# Side-chain replacements in an antibody Fv designed against FliJ

The target is the flagellar FliJ protein from Pseudomonadota.

Target sequence: MFDWLRQLLLSAKARRELLEVLEHQAQAAKEQLNESLLLAHTATHPETKVTRLEFAKSKFAELQTIAAEHPRIRLTNEQEVDAAIKLLEEEFAQAGYYAMAEARRRQSVSAHVNLSQEAEKLLAINRERR

Starting Fv, with heavy (H:) and light (L:) chains each numbered sequentially: VH: QVQLQESGPGLVKPSETLSLTCTVSGFSNQVRVIHWVRQAPGKGLEWLGVIHSLGFAIYNTPFTSRLTISVDTSKNQFSLKLSSVTAADTAVYYCARDYQSNFSHWGQGTLVTVSS VL: EIVLTQSPDFQSVTPKEKVTITCRASQSISNSFHWYQQKPDQSPKLLIKHGSTLESGIPSRFSGSGSGTDFTLTINSLEAEDAATYYCQQNSQTSYTFGQGTKLEIK

In silico complex, binder last:
Amino acid sequence: MFDWLRQLLLSAKARRELLEVLEHQAQAAKEQLNESLLLAHTATHPETKVTRLEFAKSKFAELQTIAAEHPRIRLTNEQEVDAAIKLLEEEFAQAGYYAMAEARRRQSVSAHVNLSQEAEKLLAINRERR
Amino acid sequence: QVQLQESGPGLVKPSETLSLTCTVSGFSNQVRVIHWVRQAPGKGLEWLGVIHSLGFAIYNTPFTSRLTISVDTSKNQFSLKLSSVTAADTAVYYCARDYQSNFSHWGQGTLVTVSS
Amino acid sequence: EIVLTQSPDFQSVTPKEKVTITCRASQSISNSFHWYQQKPDQSPKLLIKHGSTLESGIPSRFSGSGSGTDFTLTINSLEAEDAATYYCQQNSQTSYTFGQGTKLEIK
């Protein structure tokens, strides 16, 4: 009898600790989503733009996965983010960026230099938070 | 036919906060990314930062501690605040639309003078 | 930071002559590079995007070339209306930067 109550309280503590970890993960994913979505607009190279948009989509999916089990974590602007991603996908398709990015990838162009510089910036931001 | 207009006080005292608004008209729902650029009298152009209409901004490194860029989508307005101003912050301030990774549309600019 | 250095700072030019303005980047950049024109008391205007692509509505006498660290703006037959200050700009990495400007005047 008292053992089941202790197990219930330990389970509640464990759930609280898990929620705190998920909240930190969701905050990091939100920041990465927002930055990558902005850089998808502002980058010049089609491969960089496509890579940034795909990374933003990956982080958005991560947030939706967390929110499916923990609805309190769901973005308050989820519909606006989804619409912004879909609009960018349409614009990139109309501009031919997916085709240009594929051609550039085959040519071994130094588009990775621009992506590496942005990744180093993101890693530096993450180190400062730890 | 997107149009951009900067507005704010023309005179700001040293150490105070410079506050500007960029109002977007025309097809304002198509304006999702705005840059801020300034130009000191007789000098060149200086990029200050960029913001997405969802509220995320990136700042030029020297300004990260003093500069805030924000958006109010209900008013079609983007705002700039620069704290602790000095005479070196006297400039014409521009907002510019990011379209296909370049500054295709510019506001007319607004002069801000920092003086006692 | 990527520093852009324009040359010359100032040039006085005879109408109908060919004008060349150069911009050198402190690091290699691809075509994340643009040219702007600014006339007195006006906002900057985009001329050339992505190194060499002419913006819509810009006269064909303007052209851009170059890659890596060395970029060139060319005006093949200068018109009086081309008297302005010209700026190069990079968006390869944040913080974005402009060249110091090149002022063109008509003799």

All structures and binding effects described here are computed, and none has been measured.

## 1. L:N31S

On this prediction, L:N31S would make binding much weaker than in the starting design, which remains the baseline. L:Asn31, in CDR-L1, forms a hydrogen bond with target His45. With serine there, the Fv cannot be placed reliably on the target. Serine is also polar but has less reach, so it may fall short of its partner.

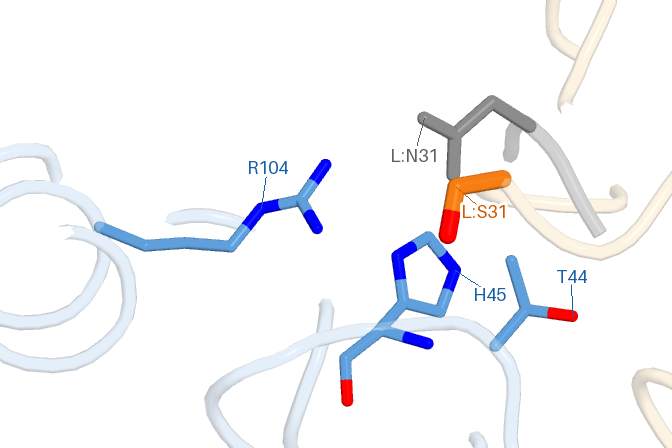
L:N31S laid onto the baseline pose, with the old side chain in gray, the new one in orange, and target Thr44, His45 and Arg104 in blue. Throughout, dashed lines are the polar contacts of just the one model drawn; the description keeps to bonds found in a majority of the models.

## 2. L:T94N

In our computational screen, L:T94N is predicted to strengthen binding, and this design becomes the baseline. L:Thr94, in CDR-L3, has no consistent contact with the target, whereas asparagine hydrogen-bonds to target Thr42, probably because its polar group extends farther from the backbone.

The Fv also shifts on the target. H:Arg32 now packs against target Ala84, and H:His52 against target Leu37. The salt bridge from H:Arg32 to target Glu91 is lost, as are the packing of H:Asp98 against target Thr42 and the hydrogen bond from L:Asn91 to target Thr44. The benefit may therefore reflect the whole rearrangement.

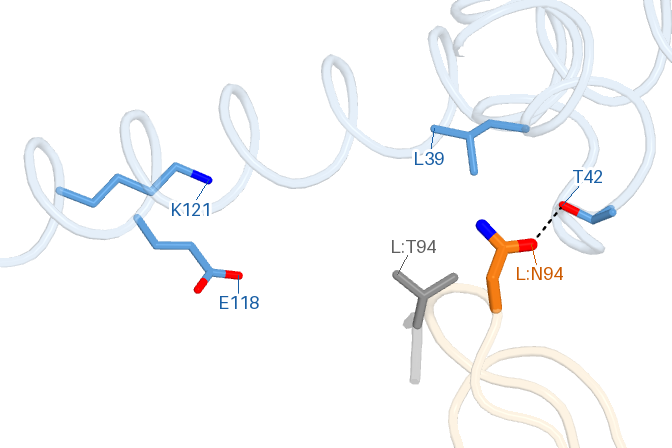
L:T94N with target Leu39, Thr42, Glu118 and Lys121.

## 3. L:Y96R

The modelled interface after L:Y96R is plausibly far less stable, so tyrosine stays. In the baseline, L:Tyr96 of CDR-L3 rests against target Thr42. The arginine design yields no trustworthy bound structure. A flexible, charged side chain may be a poor substitute for an aromatic ring beside this uncharged target residue.

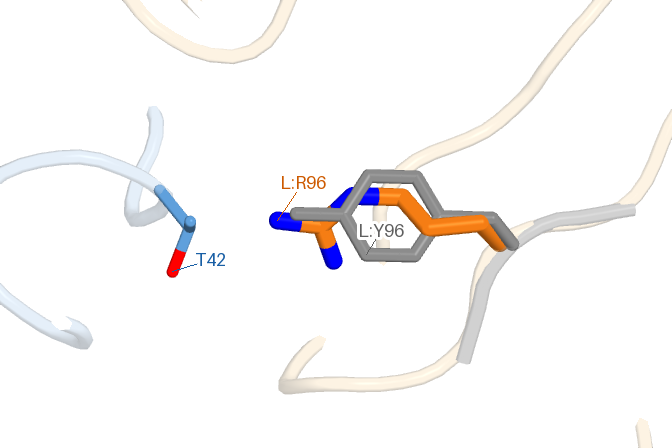
L:Y96R laid onto the baseline pose, beside target Thr42.

## 4. H:N29L

H:N29L is predicted to make binding much weaker and is not carried forward. H:Asn29, in CDR-H1, only grazes target Leu87, and leucine makes no persistent contact. So small a change in contacts does not explain so large an effect. Asparagine might instead help to shape the loop.

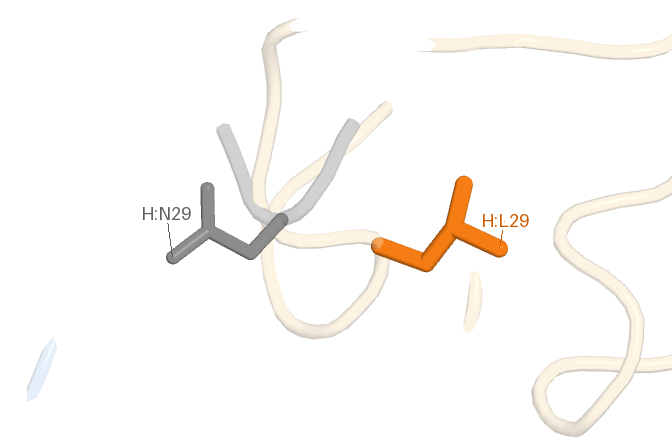
H:N29L with the baseline binder laid onto the new pose and no target residue close enough to draw.

## 5. H:V33Y

Our screen predicts that H:V33Y greatly weakens binding, leaving the baseline unchanged. H:Val33, in CDR-H1, sits against Leu38 and His41, about one turn apart on a target helix. With tyrosine, the position of the Fv becomes uncertain. A likely reason is that a space suited to compact valine cannot accommodate the large ring.

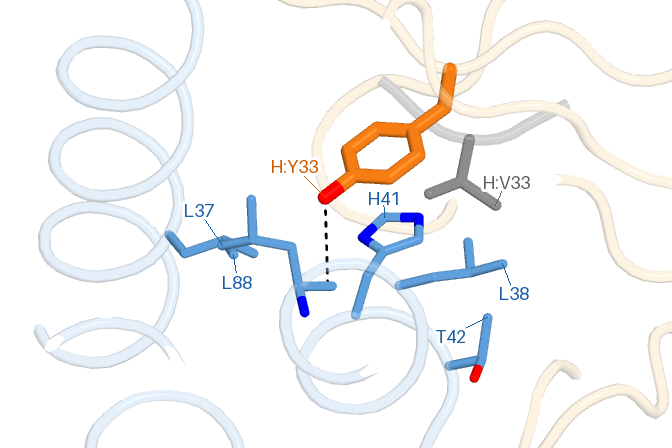
H:V33Y with target Leu37, Leu38, His41, Thr42 and Leu88.

## 6. H:F56Y

After H:F56Y, the computed interface is plausibly more stable, and the replacement joins L:T94N in the baseline. H:Phe56, in CDR-H2, lies across target Asn34, Glu35 and Leu38. Tyrosine preserves that packing and adds a hydrogen bond to Glu35. Elsewhere, L:Ser32 gains a hydrogen bond to target Thr44. The replacement appears to suit a mixed surface, with the ring covering the leucine and the hydroxyl offering a donor to the carboxylate.

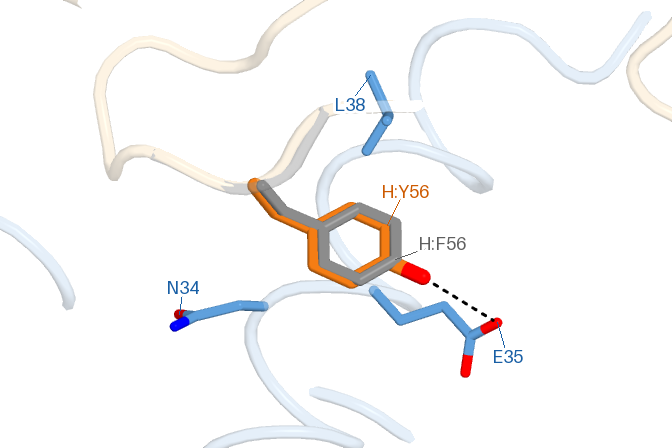
H:F56Y with target Asn34, Glu35 and Leu38.

## 7. L:S32N

On this prediction, L:S32N would weaken binding, and it is not adopted. L:Ser32, in CDR-L1, both packs against target Thr44 and hydrogen-bonds to it. Asparagine keeps only the packing. Its larger amide may lack the room to orient for a hydrogen bond so close to the target loop.

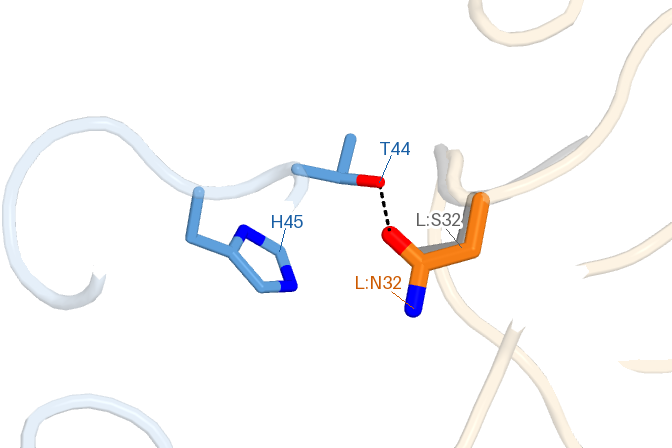
L:S32N beside target Thr44 and His45.

## 8. L:Y96H

In the screen, L:Y96H is predicted to weaken binding, so the baseline stands. L:Tyr96 makes only marginal contact with target Thr42 in this baseline, and histidine maintains none. Together with the arginine result, this suggests that the site favors a large, neutral ring. Tyrosine may also support neighboring loops, since this part of CDR-L3 commonly meets the heavy chain.

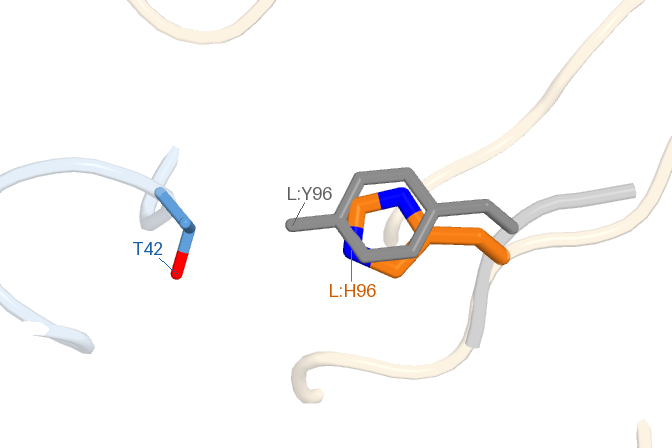
L:Y96H beside target Thr42.

## 9. H:S101Q

The predicted interface after H:S101Q is plausibly less stable, and serine is retained. H:Ser101, in CDR-H3, hydrogen-bonds to target Lys49 and to the backbone of target His41, Thr42 and Ala43. Glutamine keeps the bonds to His41 and Ala43 but loses the others, and L:Ser32 loses its bond to target Thr44. Backbone groups become accessible where a helix gives way to a loop, and a short serine probably fits among them better than a long amide.

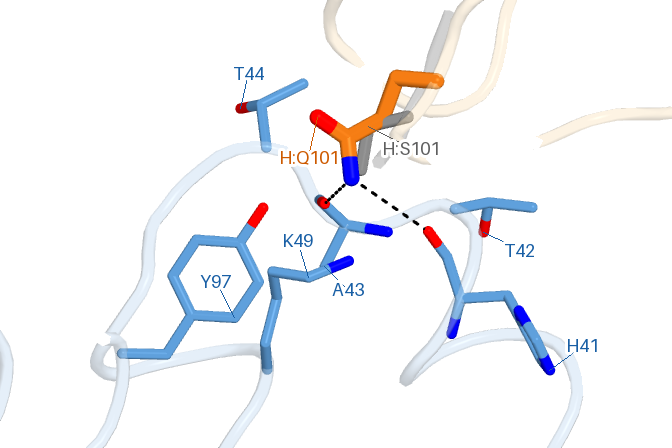
H:S101Q with target His41 through Thr44, Lys49 and Tyr97.

## 10. H:I58H

By this calculation, H:I58H would make binding weaker, and the baseline is kept. H:Ile58, in CDR-H2, packs against target Leu38, which histidine only brushes. New contacts form between H:Asp98 and target His41, and between L:His50 and target Thr44. However, H:His52 leaves target Leu37, and the hydrogen bonds from H:Tyr56 to target Glu35 and from H:Ser101 to the His41 backbone disappear. The polar ring seems a poorer partner for leucine than an aliphatic side chain.

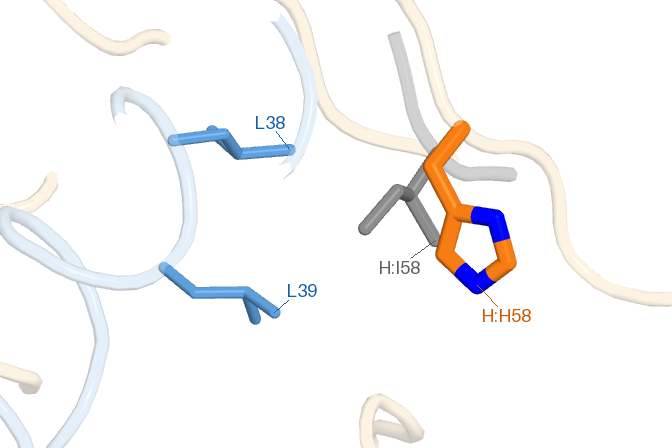
H:I58H with target Leu38 and Leu39.

## 11. L:S32G

Our computational screen predicts stronger binding for L:S32G, which enters the baseline alongside L:T94N and H:F56Y. Glycine gives up the serine hydrogen bond to target Thr44 and retains little contact with it. Its neighbor L:Asn31, however, now packs against Thr44 and hydrogen-bonds to its backbone. Removing the side chain may give CDR-L1 the space or flexibility to settle against the target loop, consistent with the predicted cost of the larger asparagine. Losing a hydrogen bond can thus be worthwhile when a neighbor gains contacts.

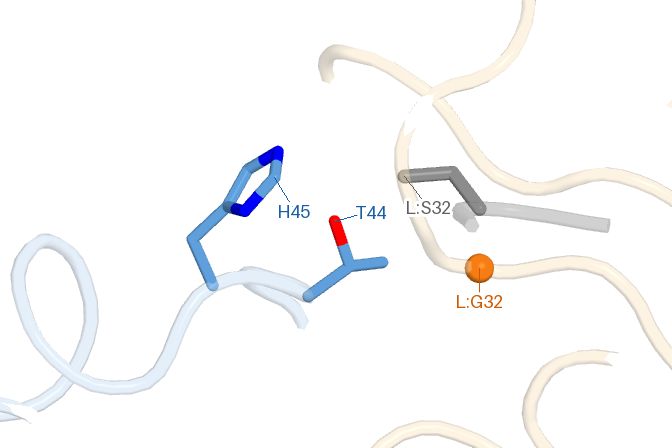
L:S32G beside target Thr44 and His45.

## 12. H:H52L

With H:H52L, the modelled interface is plausibly much less stable, and histidine stays. H:His52, in CDR-H2, touches target Leu37 and Leu38, while leucine reaches only Leu37. H:Tyr56 loses its hydrogen bond to target Glu35, and H:Tyr99 its packing against target Glu91.

H:Arg32 exchanges target Ala84 for His41 and recovers its salt bridge with Glu91, and H:Asp98 again meets target Thr42, but these gains do not compensate. The flat shape of histidine may matter more here than added hydrophobicity.

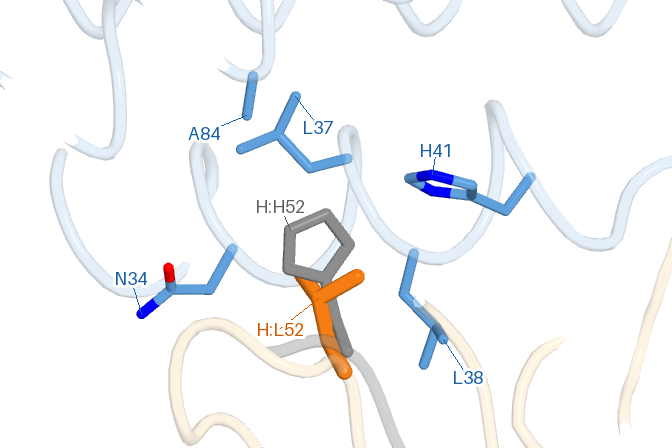
H:H52L with target Asn34, Leu37, Leu38, His41 and Ala84.

## 13. L:G32R

On this prediction, L:G32R would make binding far weaker, so glycine is retained. L:Gly32 lies just within reach of target Thr44, and arginine produces no dependable model of the complex. Crowding is a reasonable inference, because glycine is favored over serine, serine is favored over asparagine, and arginine is larger than all of them.

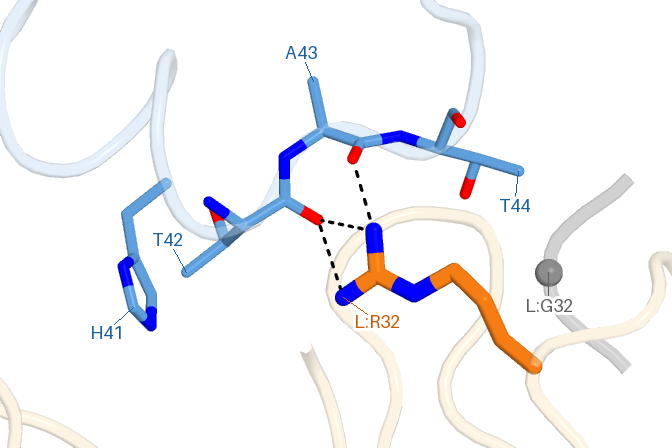
L:G32R with target His41, Thr42, Ala43 and Thr44.

## 14. H:V33T

In our screen, H:V33T is predicted to weaken binding sharply and is set aside. Valine contacts target Leu38 and His41, but threonine keeps only His41. H:Arg32 and H:His52 gain contacts with His41, while the hydrogen bonds from H:Tyr56 to target Glu35 and from H:Ser101 to the His41 backbone are lost. L:Asn31 also stops packing against target Thr44. Threonine is close to valine in size, so its hydroxyl is the likely problem. Taken with the tyrosine design, this points to a need for both compactness and nonpolar character.

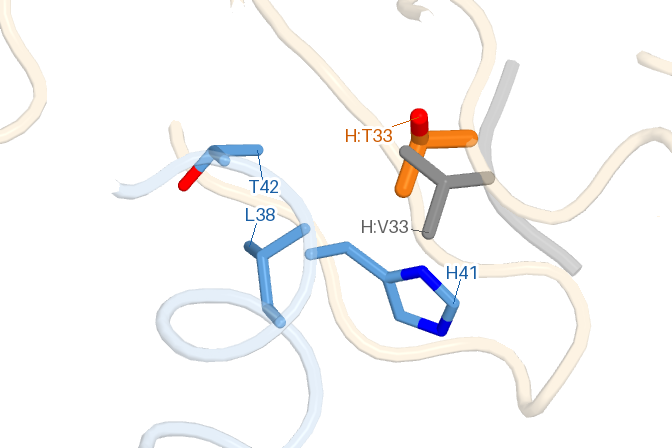
H:V33T with target Leu38, His41 and Thr42.

## 15. H:L54H

The computed interface after H:L54H is plausibly far less stable, and the replacement is not kept. H:Leu54, in CDR-H2, rests on Glu80 and Val81 in another target helix. Histidine contacts target Leu37 instead, and the hydrogen bond from H:Tyr56 to target Glu35 is lost. Leucine probably anchors the loop by covering Val81 and the aliphatic part of Glu80, a role less suited to a polar ring.

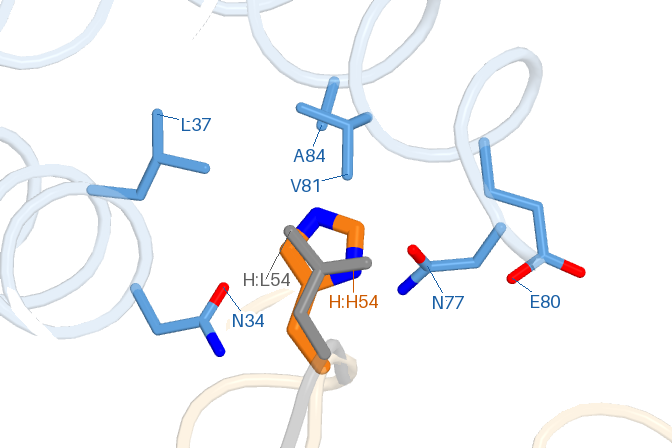
H:L54H with target Asn34, Leu37, Asn77, Glu80, Val81 and Ala84.

## Overall design and target preferences

The best design carries L:T94N, H:F56Y and L:S32G. It has a confidently modelled interface and is predicted to bind much more strongly than the starting Fv.

Its sequence is: VH: QVQLQESGPGLVKPSETLSLTCTVSGFSNQVRVIHWVRQAPGKGLEWLGVIHSLGYAIYNTPFTSRLTISVDTSKNQFSLKLSSVTAADTAVYYCARDYQSNFSHWGQGTLVTVSS VL: EIVLTQSPDFQSVTPKEKVTITCRASQSISNGFHWYQQKPDQSPKLLIKHGSTLESGIPSRFSGSGSGTDFTLTINSLEAEDAATYYCQQNSQNSYTFGQGTKLEIK

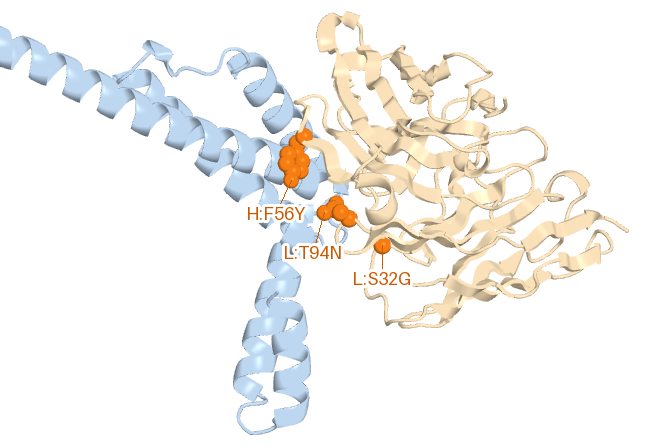
The whole final complex, with the target in pale blue, the binder in pale orange, and L:T94N, H:F56Y and L:S32G as orange spheres.

The predictions favor close packing around target Leu38, supplied by H:Val33, H:Val50, H:His52, H:Tyr56 and H:Ile58. They prefer a compact nonpolar residue at H:33, histidine over leucine at H:52, an aliphatic residue at H:58, and at H:56 a ring that can also hydrogen-bond to target Glu35. On the other helix, aliphatic H:Leu54 covers target Glu80 and Val81, H:Arg32 meets Ala84 and Leu87, and H:Tyr99 meets Glu91.

From target His41 to His45, they favor short polar side chains with suitable reach: H:Ser101 for the target backbone and nearby Lys49, L:Asn94 for Thr42, and L:Asn31 for the Thr44 backbone, with L:Ser30 bonding to His45. Glycine is preferred at L:32. H:Asn29 and L:Tyr96 are worth keeping despite their sparse contacts.

The predictions disfavor added bulk at H:33, H:101 and L:32, polar replacements at H:33, H:54 and H:58, and shortening L:Asn31 to serine.